Client: A proline catches my eye in this target, a thioredoxin domain-containing protein from Pseudomonadota. It sits in a loop just past a helix, between a phenylalanine and a glutamine.

Here is the target: MPEIVVSDLSQLETAINESPAVLAYFSGPNCNVCKVVKPKILELLKSQFPQMDLYYVDCDALPQAASQYGVLSIPAVALFFDRKETKRLVRTFSIGELEQAISRPYELLFTD

And here is the starting nanobody: EVQLVESGGGLVQAGGSLRLSCVASGIDVSKRQLAWYRQPPGNERDWVATIWRDEVYYADSVKGRFTVSRDNAKNTLYLQMNSLEPEDTATYYCWDWRTNIWGQGTLVTVSS

The two are predicted to dock like this:
């Protein structure tokens, strides 16, 4: 599971359209909660959902990404499966909530 | 029915090595997302490593010291543990992500 730092909006849009499963993580350099949450998300993906990549979006560096995706507060996670946003979690979510949101659609995509 | 049976645990001195086995039935280890977890005495289960196809992901605490491999002909997953330390003392479990089935565990005790 790699963390992919988004350098421009076309990169995230391409990932959503070409990858079966995308986790977009909206964050910022001055968000202390975001810094605590990110490693927990990465461990969840490495341990249980290794086919899903984390796309890190710095909302200070890419302010158009936050407005284009409707992110009003950080941290935020948007989940995309088969090109569709299936779930969004904002600010106060648990890793357990995230795990539950990923499990069913991930299983449908990545099991035979 | 899926069954996972761990073996190879025992008492080993710090700095030593040990190889654990997880023999699977009811699944094909080459086609499954499988993981090793460990539960130190009195603590929660901790993720150790996950294998899917030809890729293996490791917890930071074991990276470089532990190696996962498999023998598809024997339908067996292995955990090679090198440079063992007392903090590696735990019951080690094999886990099939798809079915959420665990093995019975095998105890590893690392003495100083």
């Amino acid at each position: 599971m790699p963390e992919i730092v988004v350098s421009d909006l076309s990169q995230l849009e391409t990932a959503i359209n070409e990858s079966p499963a995308v986790l977009a993580y909206f964050s910022g350099p001055n968000c202390n909660v975001c810094k605590v949450v990110k490693p927990k998300i990465l461990e969840l993906l490495k341990s249980q959902f290794p086919q899903m990549d984390l796309y890190y979006v710095d909302c200070d560096a890419l302010p158009q990404a936050a407005s284009q995706y409707g992110v009003l507060s950080i941290p935020a996670v948007a989940l995309f499966f088969d090109r569709k946003e299936t779930k969004r979690l904002v600010r106060t979510f648990s890793i357990g909530e995230l795990e539950q949101a990923i499990s069913r659609p991930y299983e449908l995509l990545f099991t035979d | 029915e899926v069954q996972l049976v761990e073996s190879g645990g025992g008492l080993v001195q710090a700095g030593g090595s040990l190889r654990l086995s997880c023999v699977a039935s009811g699944i094909d280890v080459s086609k499954r997302q499988l993981a090793w977890y460990r539960q130190p005495p009195g603590n929660e289960r901790d993720w150790v490593a996950t294998i899917w196809r030809d890729e293996v992901y490791y917890a930071d605490s074991v990276k470089g010291r532990f190696t996962v491999s498999r023998d598809n002909a024997k339908n067996t997953l292995y955990l090679q543990m090198n440079s063992l330390e007392p903090e590696d003392t735990a019951t080690y479990y094999c886990w099939d992500w798809r079915t959420n089935i665990w093995g019975q565990g095998t105890l590893v005790t690392v003495s100083s």

Consultant: Every structure and binding outcome we discuss comes from computation rather than experiment. The starting design is the current lead, and the predictions cannot place it reliably on the target.

Client: The first round changes the binder's glutamate 55 to arginine, in CDR2. How does it fare?

Consultant: It ranks worse than the start. The charge reverses, but neither version has a dependable pose, so contacts cannot explain the result.

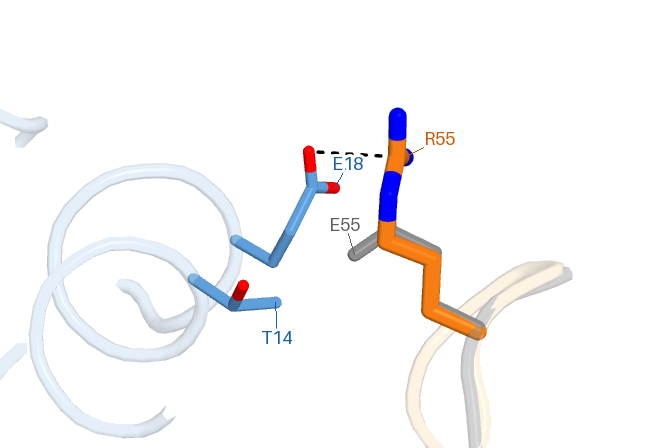
Glutamate 55 to arginine near target Thr14 and Glu18, with the old binder laid onto the new pose, the old side chain gray, the new one orange and target residues blue. Throughout, dashed lines are the polar contacts of just the one model drawn; a bond that most other predictions lack is treated as absent in the text.

Client: What about threonine 50 to asparagine, also in CDR2?

Consultant: That scores below the current lead. A branched hydroxyl side chain gives way to an amide, and the binder's placement stays uncertain. Thr50 is kept.

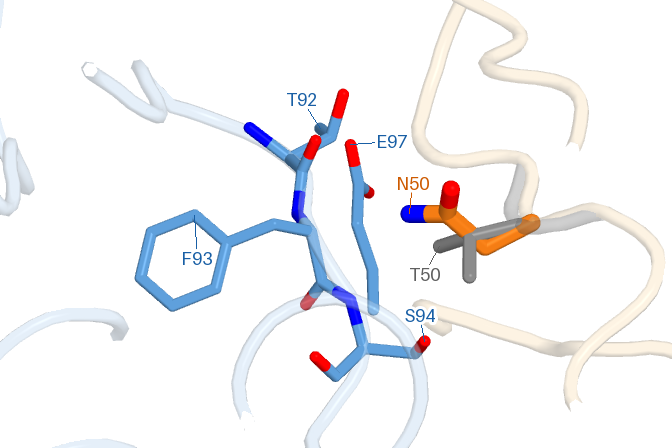
Threonine 50 to asparagine near target Thr92, Phe93, Ser94 and Glu97, with the old binder laid onto the new pose.

Client: And tryptophan 97 to methionine, in CDR3?

Consultant: The change is predicted to destabilize the complex, so Trp97 stays. It trades a broad ring for a flexible chain, with no trustworthy interface to interpret before or after.

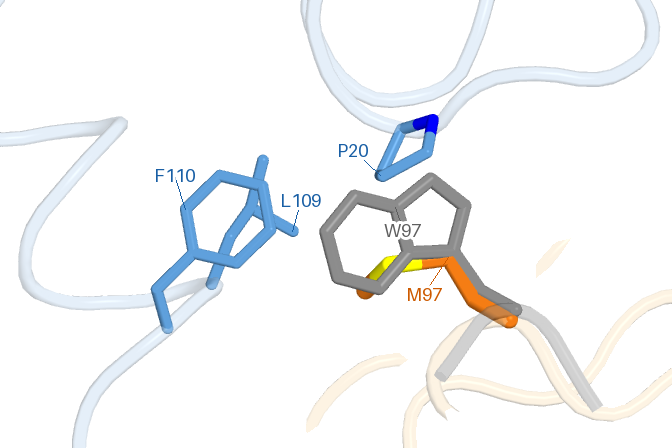
Tryptophan 97 to methionine near target Pro20, Leu109 and Phe110, with the old binder superimposed on the new pose.

Client: Next door, arginine 98 to threonine?

Consultant: It ranks worse and is dropped. CDR3 loses a long, positively charged side chain, and the binder still has no settled position.

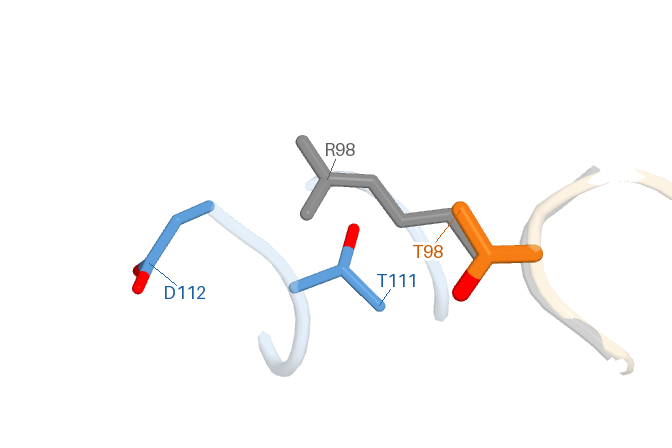
Arginine 98 to threonine, with target Thr111 and Asp112.

Client: Back in CDR2, how does tyrosine 58 to isoleucine score?

Consultant: Below the current lead, which keeps Tyr58. A branched hydrocarbon replaces the phenol ring, but both poses are too doubtful to suggest a cause.

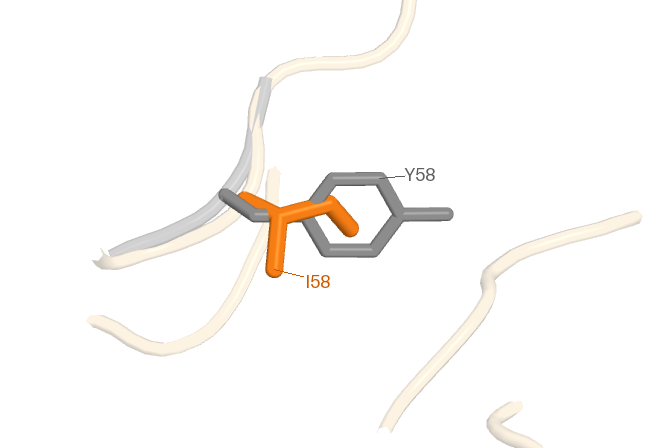
Tyrosine 58 to isoleucine, with the old binder laid onto the new pose and no target residue near enough to draw.

Client: And its neighbour, tyrosine 57 to threonine?

Consultant: That ranks worse too. The side chain keeps a hydroxyl and loses its ring, while the docking remains unresolved. The start is still the current lead.

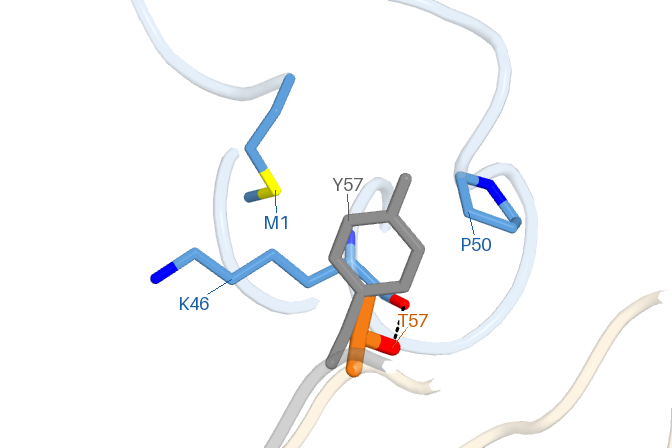
Tyrosine 57 to threonine, with target Met1, Lys46 and Pro50.

Client: What does tryptophan 52 to phenylalanine do in that loop?

Consultant: It ranks better and becomes the current lead. The binder now has a credible pose, with its Phe52 resting against target Gln51. Phenylalanine keeps an aromatic face with less bulk, so it may fit where tryptophan does not, though there is no reliable earlier pose to compare.

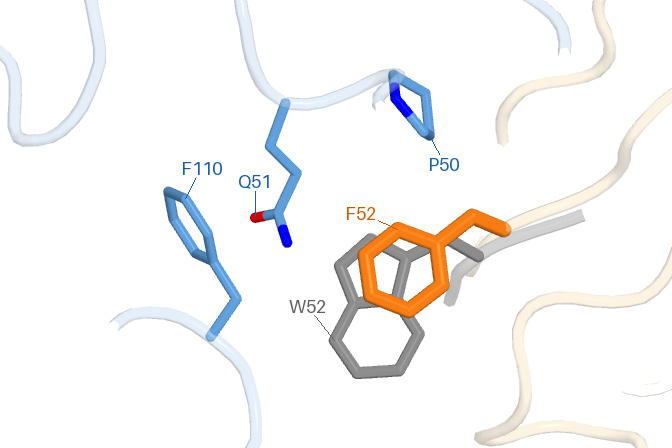
Tryptophan 52 to phenylalanine, with target Pro50, Gln51 and Phe110.

Client: With Phe52 carried forward, what about tryptophan 97 to leucine?

Consultant: It scores far below the current lead. Binder Trp97 hydrogen-bonds to the backbone of target Gln48 and lies against Gln48, Phe49, Tyr106 and Glu107. With leucine, the pose becomes uncertain again. Leucine has neither the wide ring nor its NH donor, which suggests that hydrophobicity alone is not enough here.

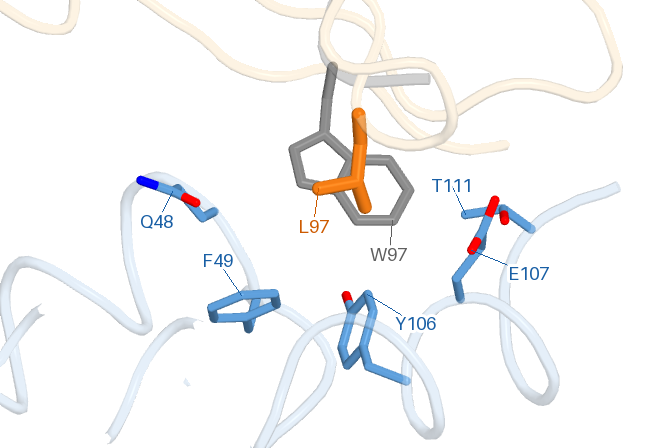
Tryptophan 97 to leucine, with target Gln48, Phe49, Tyr106, Glu107 and Thr111.

Client: And the same swap nearby in CDR3, tryptophan 95 to leucine?

Consultant: This is predicted to destabilize the complex, and Trp95 stays. Its ring leans on target Gln48, whereas leucine makes no consistent target contact. Binder Trp97 also loses its hydrogen bond to the Gln48 backbone, so Trp95 may help hold that neighbouring interaction in place.

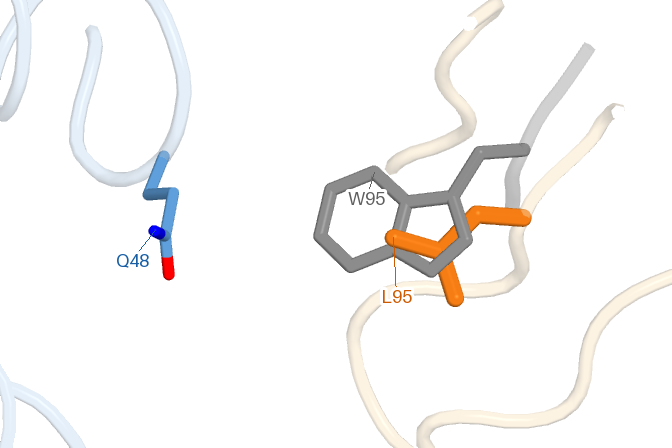
Tryptophan 95 to leucine, with target Gln48.

Client: Over in CDR1, glutamine 33 to leucine?

Consultant: That ranks far worse. Binder Gln33 hydrogen-bonds to the backbone of target Gln48 and touches Pro50, the proline you noticed. With leucine, the binder can no longer be placed reliably. The two side chains are similar in size, so the missing amide is a likely cause.

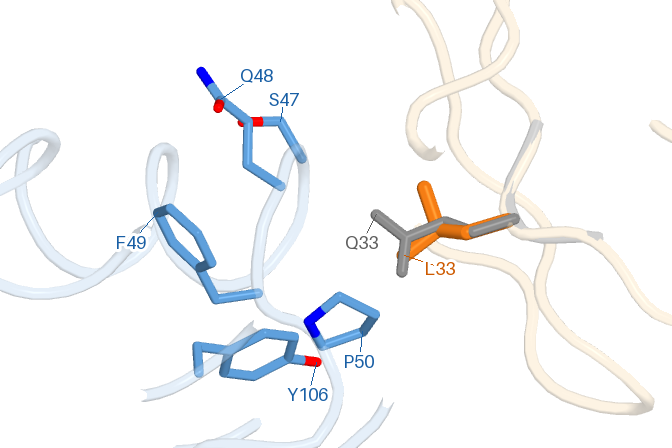
Glutamine 33 to leucine, with the variant laid onto the earlier pose beside target Ser47, Gln48, Phe49, Pro50 and Tyr106.

Client: What about glutamine 33 to phenylalanine?

Consultant: It also scores far below the current lead, with no dependable pose. An aromatic ring can stack on proline, but this one cannot replace the hydrogen bond to the target's Gln48 backbone. Both replacements point to a need for polar bonding, and Gln33 is kept.

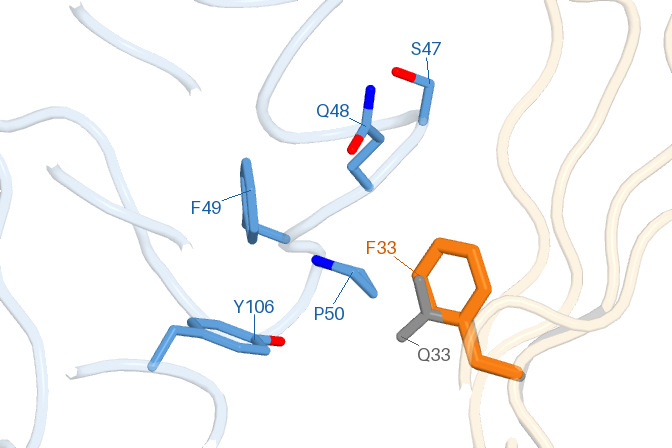
Glutamine 33 to phenylalanine, with the variant laid onto the earlier pose beside target Ser47, Gln48, Phe49, Pro50 and Tyr106.

Client: How does tryptophan 97 to phenylalanine compare?

Consultant: It ranks worse, so Trp97 remains. Phe97 still meets target Phe49 and Tyr106, but gives up Glu107 and Gln48, including the backbone hydrogen bond. The binder's framework Trp47 also loses contact with target Glu43. The drop is smaller than with leucine, suggesting that an aromatic ring does part of the job and tryptophan's larger ring and NH do the rest.

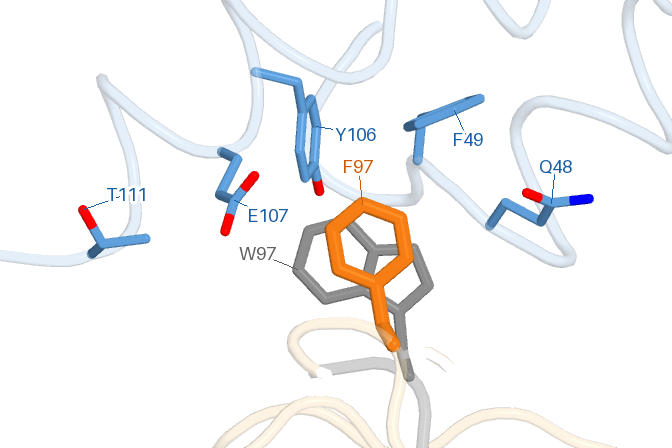
Tryptophan 97 to phenylalanine, with target Gln48, Phe49, Tyr106, Glu107 and Thr111.

Client: This round repeats glutamate 55 to arginine, now on the current lead. What happens?

Consultant: It ranks far better and is carried forward alongside Phe52. Binder Glu55 has no lasting target contact, whereas Arg55 forms a salt bridge with target Asp53, lies against Pro50 and hydrogen-bonds to that proline's backbone. Binder Thr50 and Phe52 also gain contact with Pro50, and the Phe52 backbone gains a hydrogen bond to target Gln51.

A long, positive side chain suits an acid beside an available backbone carbonyl. Since the same change ranks worse in the first round, its benefit probably depends on the pose that appears with Phe52.

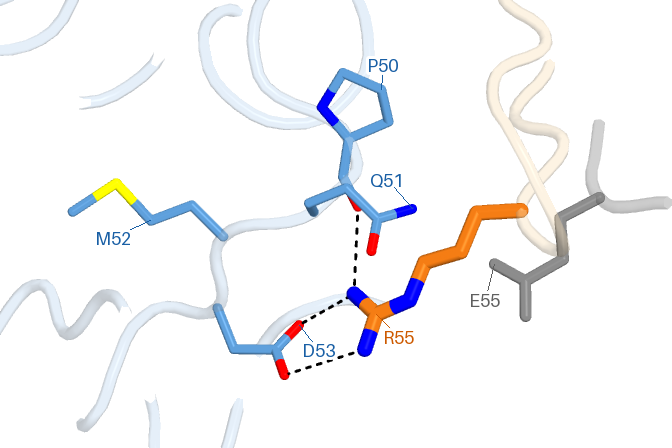
Glutamate 55 to arginine, with target Pro50, Gln51, Met52 and Asp53.

Client: From there, what about phenylalanine 52 to arginine?

Consultant: It scores below the current lead and is dropped. In that lead, binder Phe52 nestles against target Pro50, Gln51 and Phe110. Arginine still touches Gln51 and Phe110, hydrogen-bonds to the Phe110 backbone and forms a salt bridge with target Asp112, which binder Lys31 and Arg32 now touch too.

However, position 52 loses its Pro50 contact and its backbone bond to Gln51, and binder Arg53 loses its hydrogen bond to the Phe110 backbone. The new contacts apparently do not repay those losses.

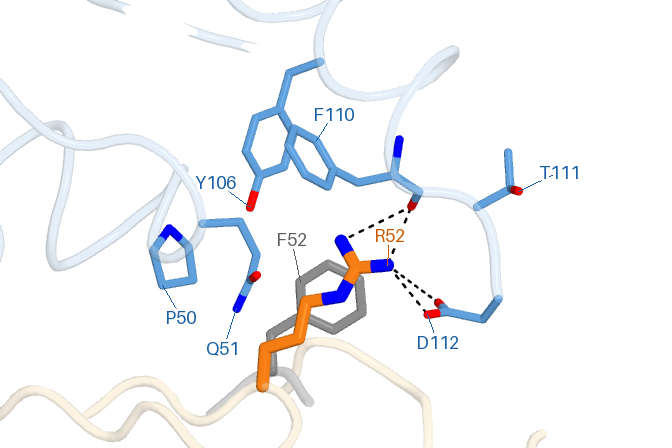
Phenylalanine 52 to arginine, with target Pro50, Gln51, Tyr106, Phe110, Thr111 and Asp112.

Client: And phenylalanine 52 to threonine?

Consultant: That is predicted to destabilize the complex greatly. Thr52 retains only the contact with target Pro50, and binder Arg53 again loses its bond to the target's Phe110 backbone. Threonine is probably too short to span this surface, and Phe52 stays.

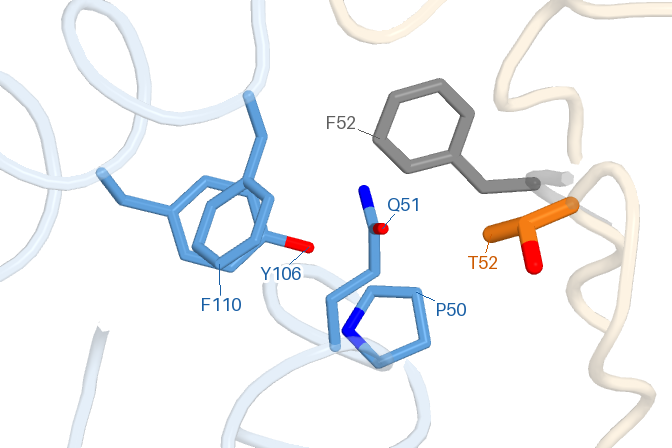
Phenylalanine 52 to threonine, with target Pro50, Gln51, Tyr106 and Phe110.

Client: What about phenylalanine 52 to isoleucine?

Consultant: It ranks far worse than the current lead. Ile52 touches target Pro50 and Gln51 but misses Phe110. Its backbone bond to Gln51 is gone, as is binder Arg53's bond to Phe110. A branched hydrocarbon seems a poor substitute for the reach and flat face of phenylalanine.

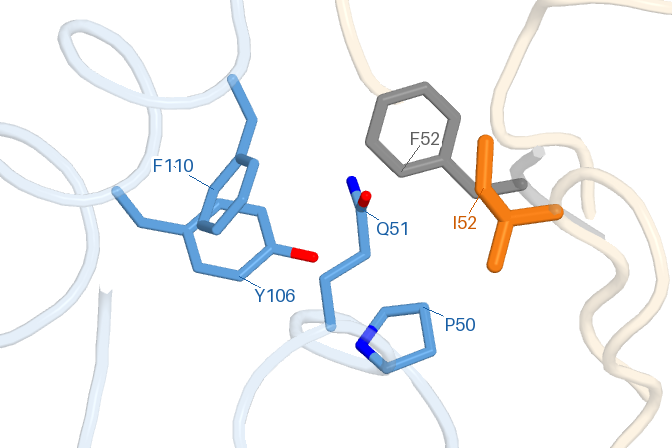
Phenylalanine 52 to isoleucine, with target Pro50, Gln51, Tyr106 and Phe110.

Client: Which design comes out best overall?

Consultant: The one combining tryptophan 52 to phenylalanine with glutamate 55 to arginine. It ranks far better than the start, and its interface is predicted with confidence.

Its sequence is: EVQLVESGGGLVQAGGSLRLSCVASGIDVSKRQLAWYRQPPGNERDWVATIFRDRVYYADSVKGRFTVSRDNAKNTLYLQMNSLEPEDTATYYCWDWRTNIWGQGTLVTVSS

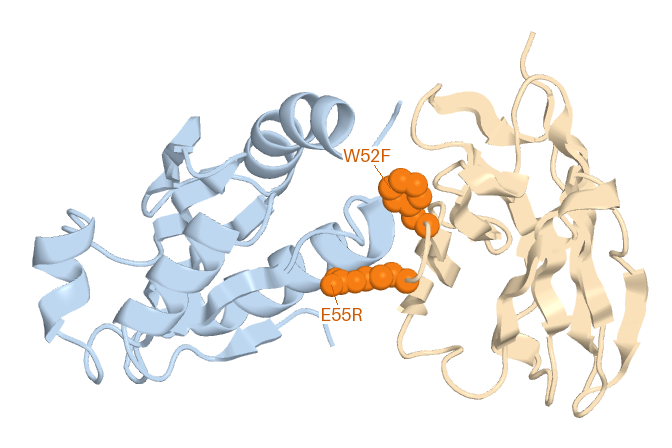
The whole final complex, with the target pale blue, the binder pale orange and the side chains that differ from the start as orange spheres.

Client: So what does this target want from a binder?

Consultant: The predictions favor a binder that surrounds target Pro50 and hydrogen-bonds to the nearby backbone. That means glutamine at binder position 33, bonding to the target's Gln48 backbone and Tyr106, and tryptophan at 97, bonding to the same backbone while covering Phe49 and Tyr106. Binder Trp95 supports them against Gln48. At 52, they favor phenylalanine, spanning target Pro50, Gln51 and Phe110. With that in place, they favor arginine at 55, reaching target Asp53.

Binder Trp47, Thr50, Arg53 and Tyr57 extend the modelled interface, although no round changes them in this pose. The binder's framework Lys63 lies near target Lys46, a possible repulsion that remains untested.

The predictions argue against replacing binder Gln33 with a hydrophobic residue or shrinking Trp95 or Trp97. At 52, they disfavor bulkier tryptophan, short branched side chains, and arginine despite its added salt bridge.